The target is ribonuclease H from Actinomycetes.

Target sequence: MILAATDGATLPTNPGPAAWAFVLDDDGTPGVPVSGAIGWGTNQIAELTAVREVLKATTGPIEIRSDSLYAIKCLTIWHHRWRVNGWLNAKKRPVENRALIEEILGLLGGRDVRFVHVKAHQVGGDPYNAVADRAANAAARACRATRPPEPPFGELDLGLR

Starting minibinder sequence: NEVEFDAREIFLIYLALLEELKKSGKASPEELEKLDAAFDKMIEELEKAHAGSDEIVYRFKNV

Modelled complex:
Amino acid sequence: MILAATDGATLPTNPGPAAWAFVLDDDGTPGVPVSGAIGWGTNQIAELTAVREVLKATTGPIEIRSDSLYAIKCLTIWHHRWRVNGWLNAKKRPVENRALIEEILGLLGGRDVRFVHVKAHQVGGDPYNAVADRAANAAARACRATRPPEPPFGELDLGLR
Amino acid sequence: NEVEFDAREIFLIYLALLEELKKSGKASPEELEKLDAAFDKMIEELEKAHAGSDEIVYRFKNV
């Protein structure tokens, strides 16, 4: 089973310059992380994108450690209800990030995937989460330096093509 | 010590109740909101029951 951690970041604001990262286990310790810029996005988009990217980079059974209960619950709990209610949230509005969530659910199909929630920024916390967090923040700082344009209203949740 | 969290049984209960409301003609917006709230509460109570565990594992499973 592959062991991975994912994290997303926005800096200095949310929404704002956003990035993702993941790291894989390398013989009992965190390996070299992988990261990328998103441009302008939310922390939710960044966390979901990190999961998408680790699934795209790997095959076979995988454990994904994440500090995002939002991403975990979208992918393991809430989408069941959304599929039968037409993708509406509790306020009866379209669920945010639907297209990205559906893409990830497609990558999860037929694959043995388990999610473990870890607490972020803990002394003595999960070392894989710590590496992913540092990589995501470094990538968000780099993304901020490129001055990504803020999308027009109504297009924020479509920053992923 | 890890505990596996699988919300699928809670979701199947939700579906059965939803279908009964629809079949009985009682699927009003108010009753559907109560059902959605009950689903969320069942998930919360299951998570609380595992809160004393070392690690909660969430599984992706098709329904």
């Amino acid at each position: 089973m592959i062991l991975a951690a994912t994290d997303g970041a926005t800096l200095p604001t949310n929404p704002g310059p956003a990035a993702w990262a993941f790291v894989l286990d390398d013989d009992g310790t965190p390996g070299v992380p992988v990261s990328g810029a998103i441009g302008w996005g939310t922390n939710q988009i960044a966390e979901l994108t990190a999961v998408r990217e680790v699934l795209k980079a790997t095959t076979g059974p995988i454990e994904i450690r994440s500090d995002s209960l939002y991403a975990i619950k979208c992918l393991t709990i809430w989408h069941h209800r959304w599929r039968v209610n037409g993708w509406l949230n509790a306020k009866k509005r379209p669920v945010e990030n639907r297209a990205l969530i559906e893409e990830i659910l497609g990558l999860l199909g037929g694959r043995d995937v388990r999610f473990v929630h870890v607490k972020a920024h803990q002394v003595g916390g999960d070392p894989y989460n710590a590496v992913a967090d540092r990589a995501a923040n470094a990538a968000a700082r780099a993304c901020r330096a490129t001055r990504p344009p803020e999308p027009p209203f109504g297009e924020l949740d479509l920053g992923l093509r | 010590n890890e505990v596996e969290f699988d919300a699928r049984e809670i979701f199947l209960i939700y579906l059965a109740l939803l279908e009964e409301l629809k079949k009985s003609g009682k699927a009003s917006p108010e009753e559907l909101e109560k059902l959605d709230a009950a689903f969320d509460k069942m998930i919360e109570e299951l998570e609380k029951a595992h809160a004393g565990s070392d690690e909660i594992v969430y599984r992706f499973k098709n329904v």

All structures and binding effects described here are computed predictions, not measurements.

## Step 1: D54E

D54E is predicted to strengthen binding, and the mutant becomes the incumbent. The mutation lengthens an acidic side chain in the binder loop leading into its strand. Neither Asp54 nor Glu54 keeps a steady hold on the target, so the contacts do not explain the gain.

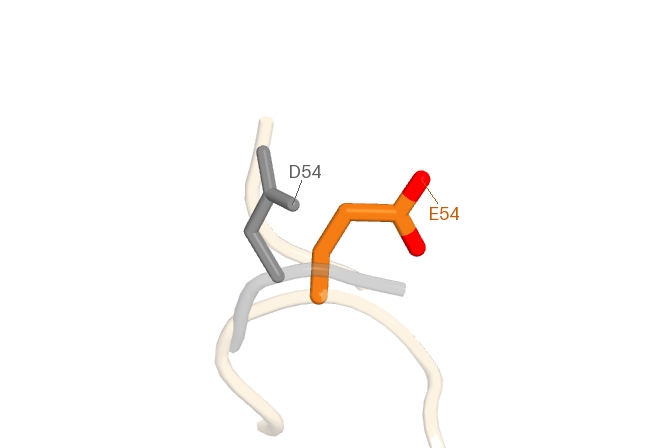
D54E has no target residue near enough to draw; close-ups show old side chains in gray, new ones in orange and target residues in blue. Dashes in these pictures mark polar contacts in a single prediction; the description keeps to bonds found in a majority of the models.

## Step 2: F11I

With F11I, predicted affinity rises sharply, and the mutation is kept. In the binder's first helix, Phe11 lies against target His80 and Val84, whereas Ile11 touches only His80. Binder Asp36 stops packing on target Arg81, but Leu18 settles on target Val84 and Ile56 forms a backbone hydrogen bond with target His117. The smaller side chain may let helix and strand seat better together.

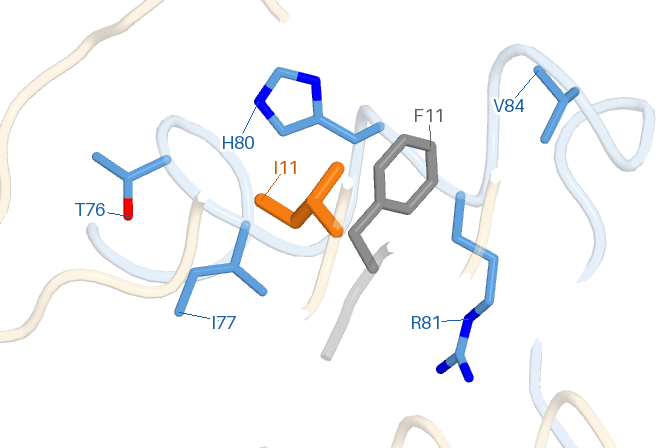
F11I beside target Thr76, Ile77, His80, Arg81 and Val84.

## Step 3: I56L

I56L is predicted to impair binding severely, so the incumbent stays. Ile56, in the binder's strand, pairs its backbone with target His117; Leu56 only grazes target Phe115, Val116 and His117. Isoleucine branches next to the backbone and favors strands, so leucine may hold this pairing less well in the present background.

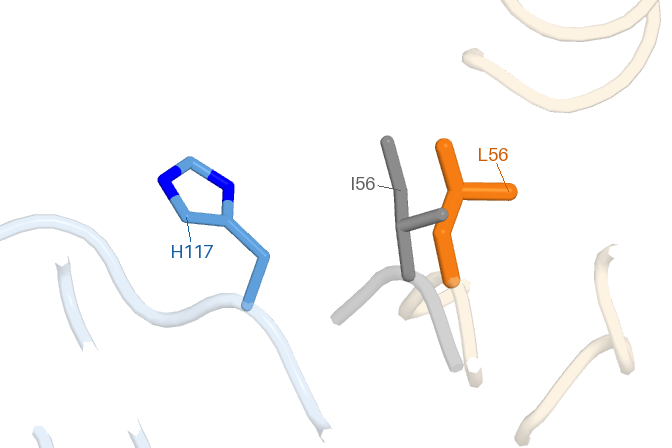
I56L next to target His117.

## Step 4: A7L

The modelled interface deteriorates greatly with A7L, which is discarded. Ala7 in the binder's first helix rests on target Ile77, but Leu7 finds no steady partner. Binder Phe5 also leaves Ile77, while Ile11 moves onto it from target His80. Binder Glu4 takes over Glu2's salt bridge to target Arg114, and Tyr14 gains a hydrogen bond to target Arg81. This rearrangement suggests that leucine crowds its neighbors.

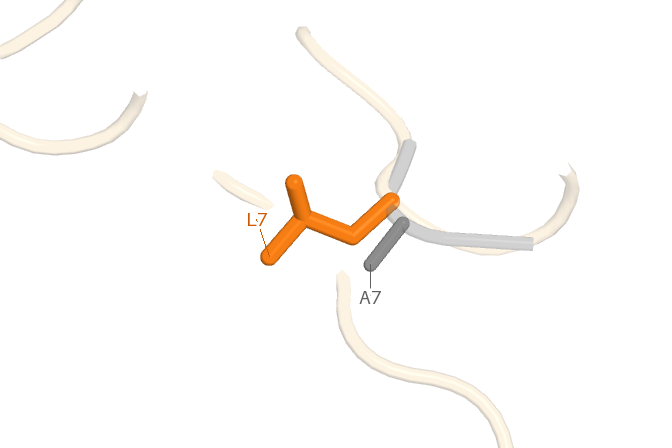
A7L, with the old binder laid onto the new pose and no target residue close enough to draw.

## Step 5: I11H, D40Y, I43V, R59A

Together, I11H, D40Y, I43V and R59A are predicted to weaken binding drastically, and none is retained. The mutant has no reliable placement on the target. In the incumbent, Ile11 packs on target His80, second-helix Asp40 forms a salt bridge with target Arg81, Ile43 covers target Ile77, and strand residue Arg59 lies against the like-charged target Arg114. Losing hydrophobic packing or the salt bridge could each be costly, but the causes cannot be separated.

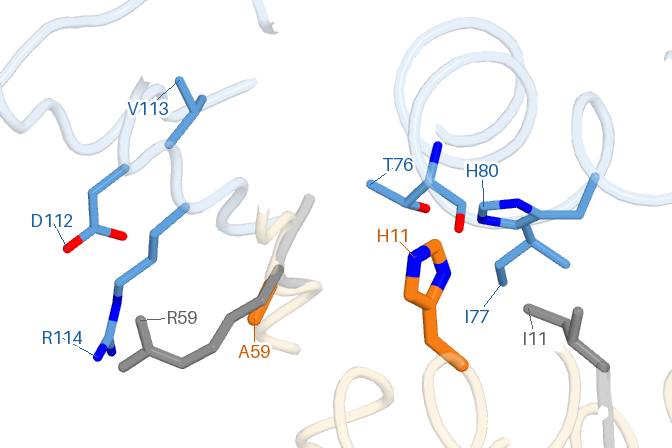
R59A and I11H with target Thr76, Ile77, His80, Asp112, Val113 and Arg114.

## Step 6: K61E

K61E leaves predicted affinity essentially unchanged, and the incumbent stands. Lysine and glutamate both just brush target His80 from the loop after the binder's strand, which probably explains why the charge matters little. Elsewhere, gains and losses appear to balance: binder Tyr14 reaches target Val84 and Glu33 reaches target Lys92, while Asp36 loses its salt bridge to Lys92 and Ala7 leaves target Ile77.

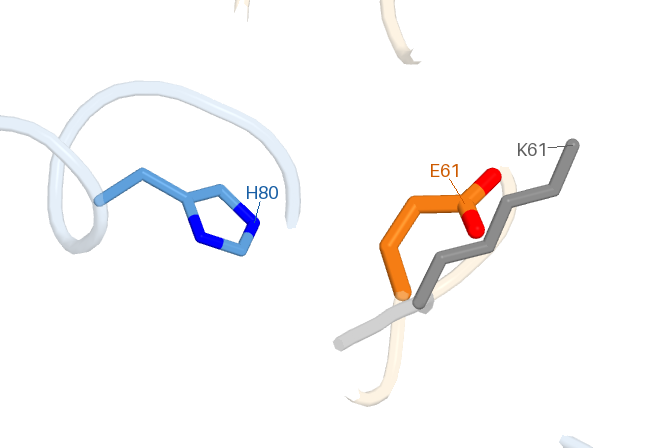
K61E near target His80.

## Step 7: I56H

Predicted affinity falls steeply with I56H, and the mutation is dropped. Ile56 anchors the binder's strand to the backbone of target His117, whereas the His56 mutant cannot be placed with confidence. A polar ring may support that strand less well than an aliphatic side chain, although the uncertain structure cannot confirm this.

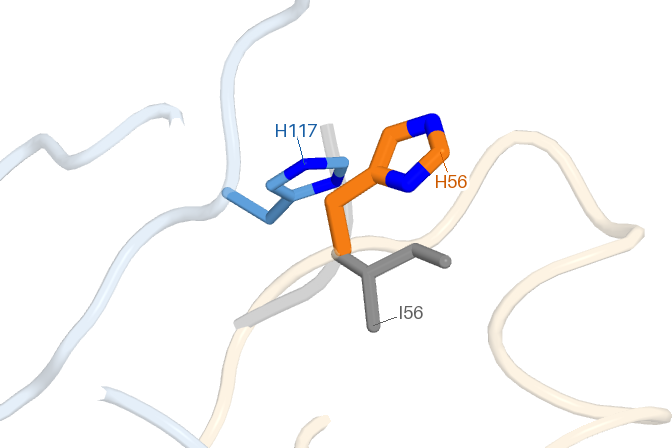
I56H alongside target His117.

## Step 8: F5M

The modelled interface holds about level with F5M, which is not adopted. Phe5, in the binder's opening loop, packs on target Ile77, while the flexible Met5 makes only a glancing contact. The ring's packing therefore seems dispensable on its own, perhaps because other binder residues also cover Ile77.

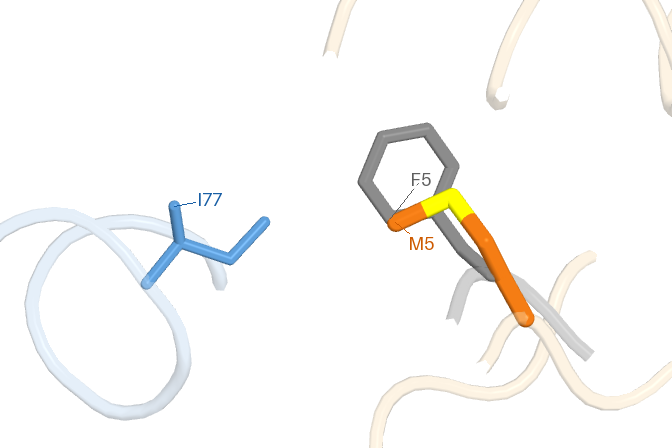
F5M by target Ile77.

## Step 9: Y14F

Y14F is predicted to weaken binding substantially, leaving the incumbent in place. The mutation removes a hydroxyl from the binder's first helix, yet Phe14 packs on target Arg81 just as Tyr14 does. The contacts offer no explanation for so large a loss.

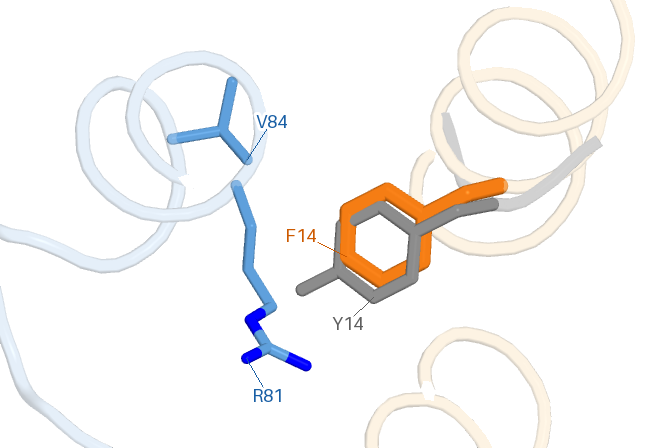
Y14F with target Arg81 and Val84.

## Step 10: L18V, I56L, N62D

The modelled interface improves with L18V, I56L and N62D, and all three enter the incumbent. Val18 preserves the first helix's contact with target Val84. Leu56 now keeps the backbone bond to target His117 that it lost in step 3, so its effect seems to depend on context. In the binder's final loop, Asp62 skims target Gly109 and Gly110, where Asn62 had no steady contact.

Binder Tyr14 also gains packing on Val84, and Glu33 replaces Asp36 as the salt-bridge partner of target Lys92. No single mutation can be credited.

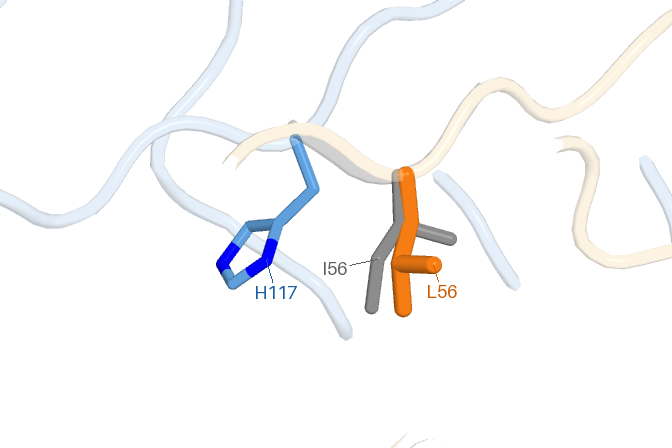
I56L beside target His117.

## Step 11: R8G, Y14F, R59K

Combining R8G, Y14F and R59K makes predicted affinity fall a long way, and the set is discarded. Position 8 has no steady target contact with either residue, though glycine could destabilize the binder's first helix. Phe14 retains packing on target Arg81 and Val84. Lys59 lightly touches target Thr76, Asp112, Val113 and Arg114, where Arg59 sat near the positive charge of Arg114.

Binder Asp62 gains a hydrogen bond to the backbone of target Gly110, but Glu33 loses its salt bridge to target Lys92 and Asp36 its hydrogen bond to target Asn85. Y14F, costly alone in step 9, may contribute.

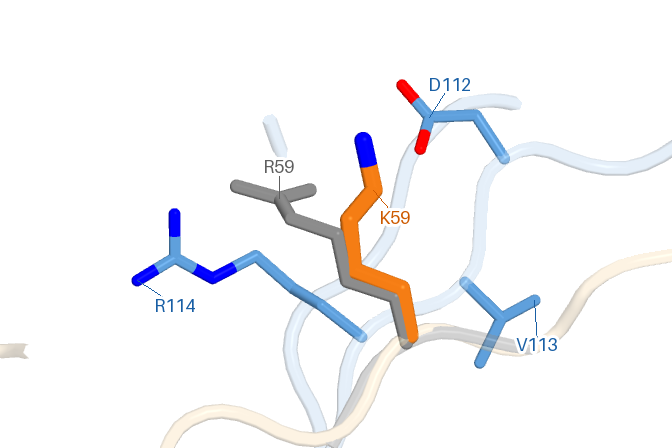
R59K near target Asp112, Val113 and Arg114.

## Step 12: V18Y

V18Y makes little difference to predicted binding, so Val18 remains. Tyr18 keeps the packing on target Val84, extends it to Asn85 and hydrogen-bonds to the Val84 backbone. However, binder Tyr14 loses Val84, and the salt bridge to target Lys92 passes from Glu33 back to Asp36. The larger residue appears to redistribute contacts without a net benefit.

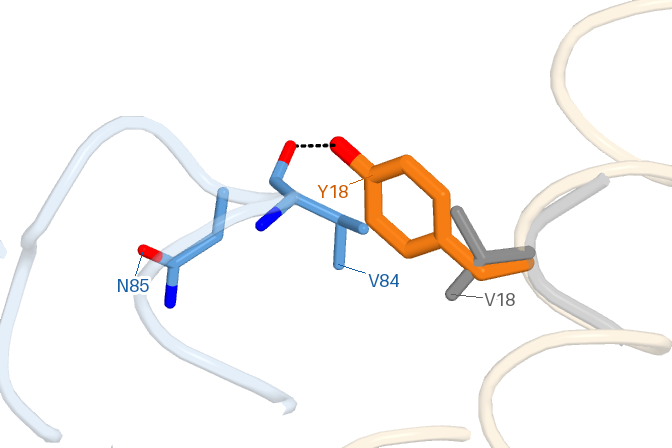
V18Y against target Val84 and Asn85.

## Step 13: Y14F, L32K, D36I, K61E

Y14F, L32K, D36I and K61E are jointly predicted to improve binding, giving a new incumbent. In the binder's second helix, Ile36 trades Asp36's hydrogen bond to target Asn85 for packing across target Arg81, Val84 and Asn85. Lys32 reaches Val84, which Leu32 did not steadily touch. Phe14 stays on Arg81 and Val84, and Glu61 still only brushes target His80.

Binder Asp40 adds packing on Arg81, and Asp62 engages target Gly109 and the Gly110 backbone, while Ala7, Leu15 and Val63 lose their contacts. A more hydrophobic patch around Val84 may suit Phe14 better than its earlier surroundings did, but that remains an inference about the group.

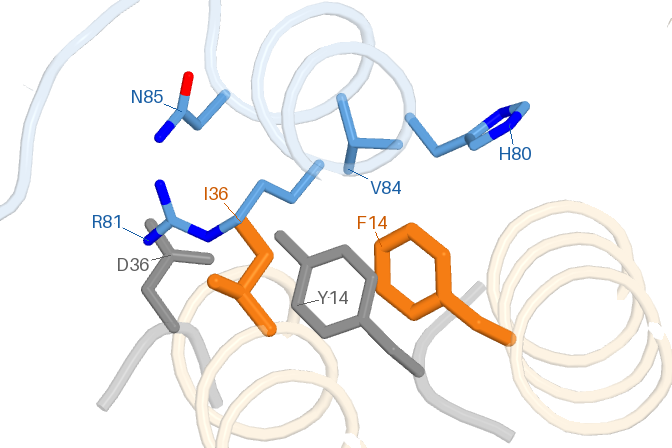
Y14F and D36I around target His80, Arg81, Val84 and Asn85.

## Step 14: D40E, A49K, E55G

Predicted affinity barely moves with D40E, A49K and E55G, and the incumbent is unchanged. Glu40 preserves the packing and salt bridge with target Arg81, while position 49 in the binder's second helix makes no steady contact either way. Loop residue Glu55 packs on target Val116 but sits near the like-charged target Asp126; Gly55 instead bonds backbone to backbone with target His117. Binder Glu54 gains a salt bridge to target Lys119, and Lys32 leaves target Val84. These exchanges may cancel.

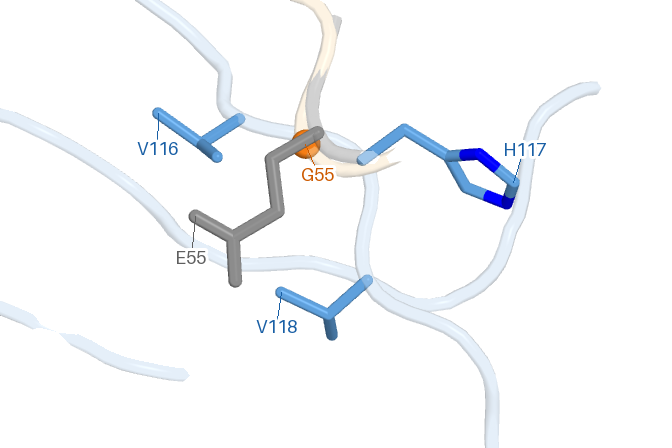
E55G with target Val116, His117 and Val118.

## Step 15: N1P, E2S, F60Y, D62N

With N1P, E2S, F60Y and D62N, the modelled interface is about as good as before, and the mutations are set aside. Binder position 1 still has no steady contact. Ser2 gives up both Glu2's salt bridge to target Arg114 and its proximity to the acidic target Glu63, plausibly an even trade.

Just past the binder's strand, Tyr60 keeps Phe60's packing on target Leu108 and backbone bond to target Val113, while swapping packing on target Gly109 for Val113. Asn62 hydrogen-bonds to the target backbone at Arg111 as well as Gly110. Binder Glu54 pairs with target Lys119, but Glu55 leaves target Val116.

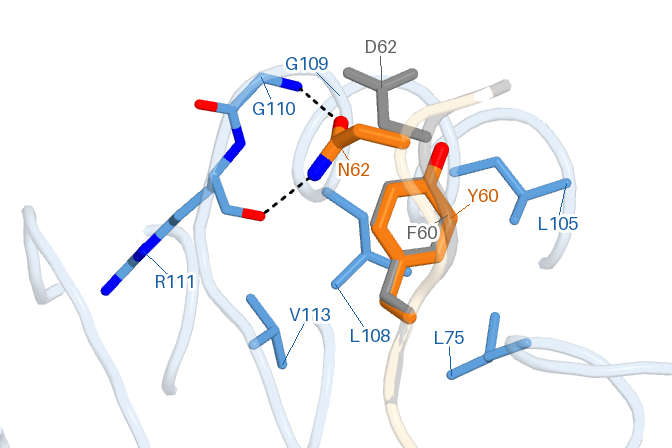
F60Y and D62N among target Leu75, Leu105, Leu108, Gly109, Gly110, Arg111 and Val113.

## Step 16: D40E

D40E alone has no appreciable effect on predicted binding, and Asp40 is retained. Both acids pack on target Arg81 and form a salt bridge with it. The long, flexible arginine can presumably accommodate either length.

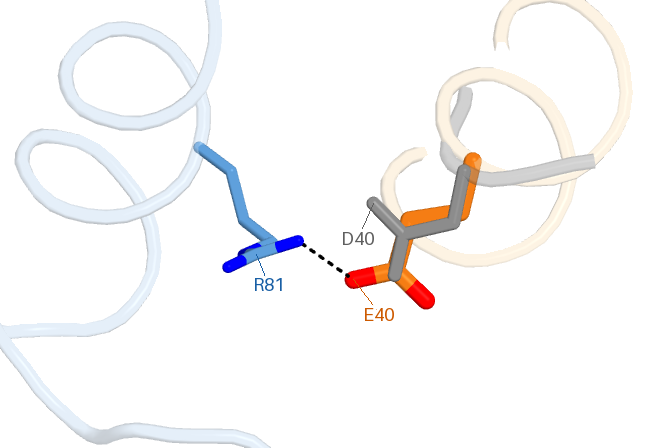
D40E facing target Arg81.

## Step 17: A7L, M42G, E55G

A7L, M42G and E55G are predicted to impair binding, and the incumbent stays. Leu7 packs on target Ile77, which Ala7 no longer steadily touches, but binder Phe5 loses that contact, as in step 4. Position 42 makes no steady target contact before or after, although glycine may loosen the binder's second helix. Gly55 gives up Glu55's packing and merely grazes target Val116 and His117, without the backbone bond of step 14. Any of the three could contribute.

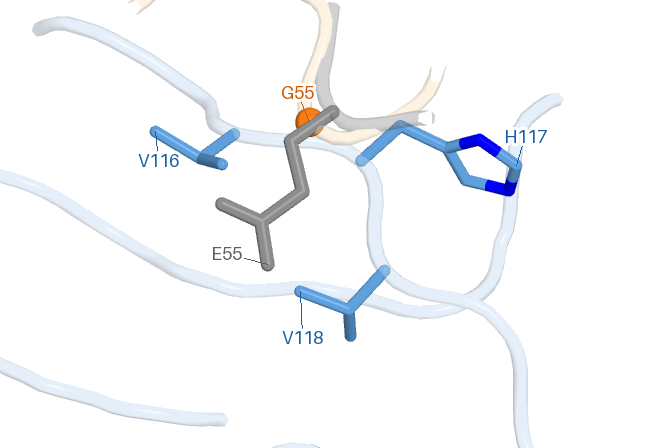
E55G near target Val116, His117 and Val118.

## The resulting design

The best design comes from step 13 and carries F11I, Y14F, L18V, L32K, D36I, D54E, I56L, K61E and N62D. Its modelled interface is confidently placed and greatly improved over the start.

Final sequence: NEVEFDAREIILIFLALVEELKKSGKASPEEKEKLIAAFDKMIEELEKAHAGSEELVYRFEDV

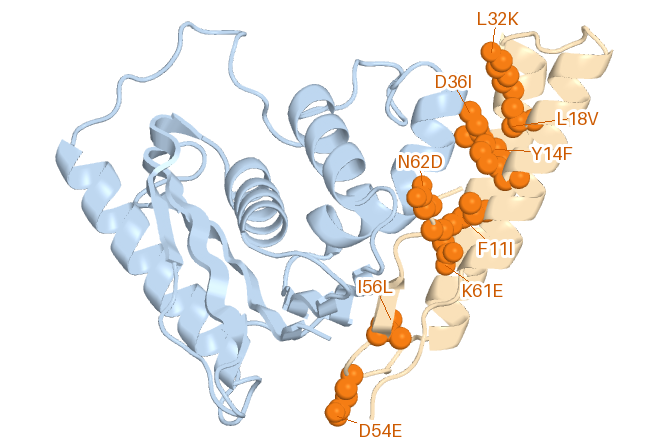
The final complex, with the target pale blue, the binder pale orange and side chains that differ from the start as orange spheres.

## What this target wants

The predictions favor a binder that pairs a strand with the target's backbone while covering the neighboring helical surface. Binder residues 56, 58 and 60 hydrogen-bond to target His117, Phe115 and Val113. Position 56 suits isoleucine or, in some backgrounds, leucine. Aromatic side chains serve at 58, against target Leu69, Ile72 and Thr76, and at 60, against target Leu108.

On the helical surface, the favored side chains are mostly hydrophobic: isoleucine in preference to phenylalanine at 11 against target His80, Phe39 and Ile43 over target Ile77, and an aromatic at 14 with Val18 and Ile36 around target Arg81 and Val84. Binder acids complement the target's positive charges, with Glu33 at Lys92, Glu47 at Lys73 and either aspartate or glutamate at 40 facing Arg81.

The predictions argue against leucine at 7, histidine at 56 and, less certainly, glycine within the helices. Y14F and I56L call for caution, since each is predicted to weaken binding greatly alone yet belongs to a favorable combination.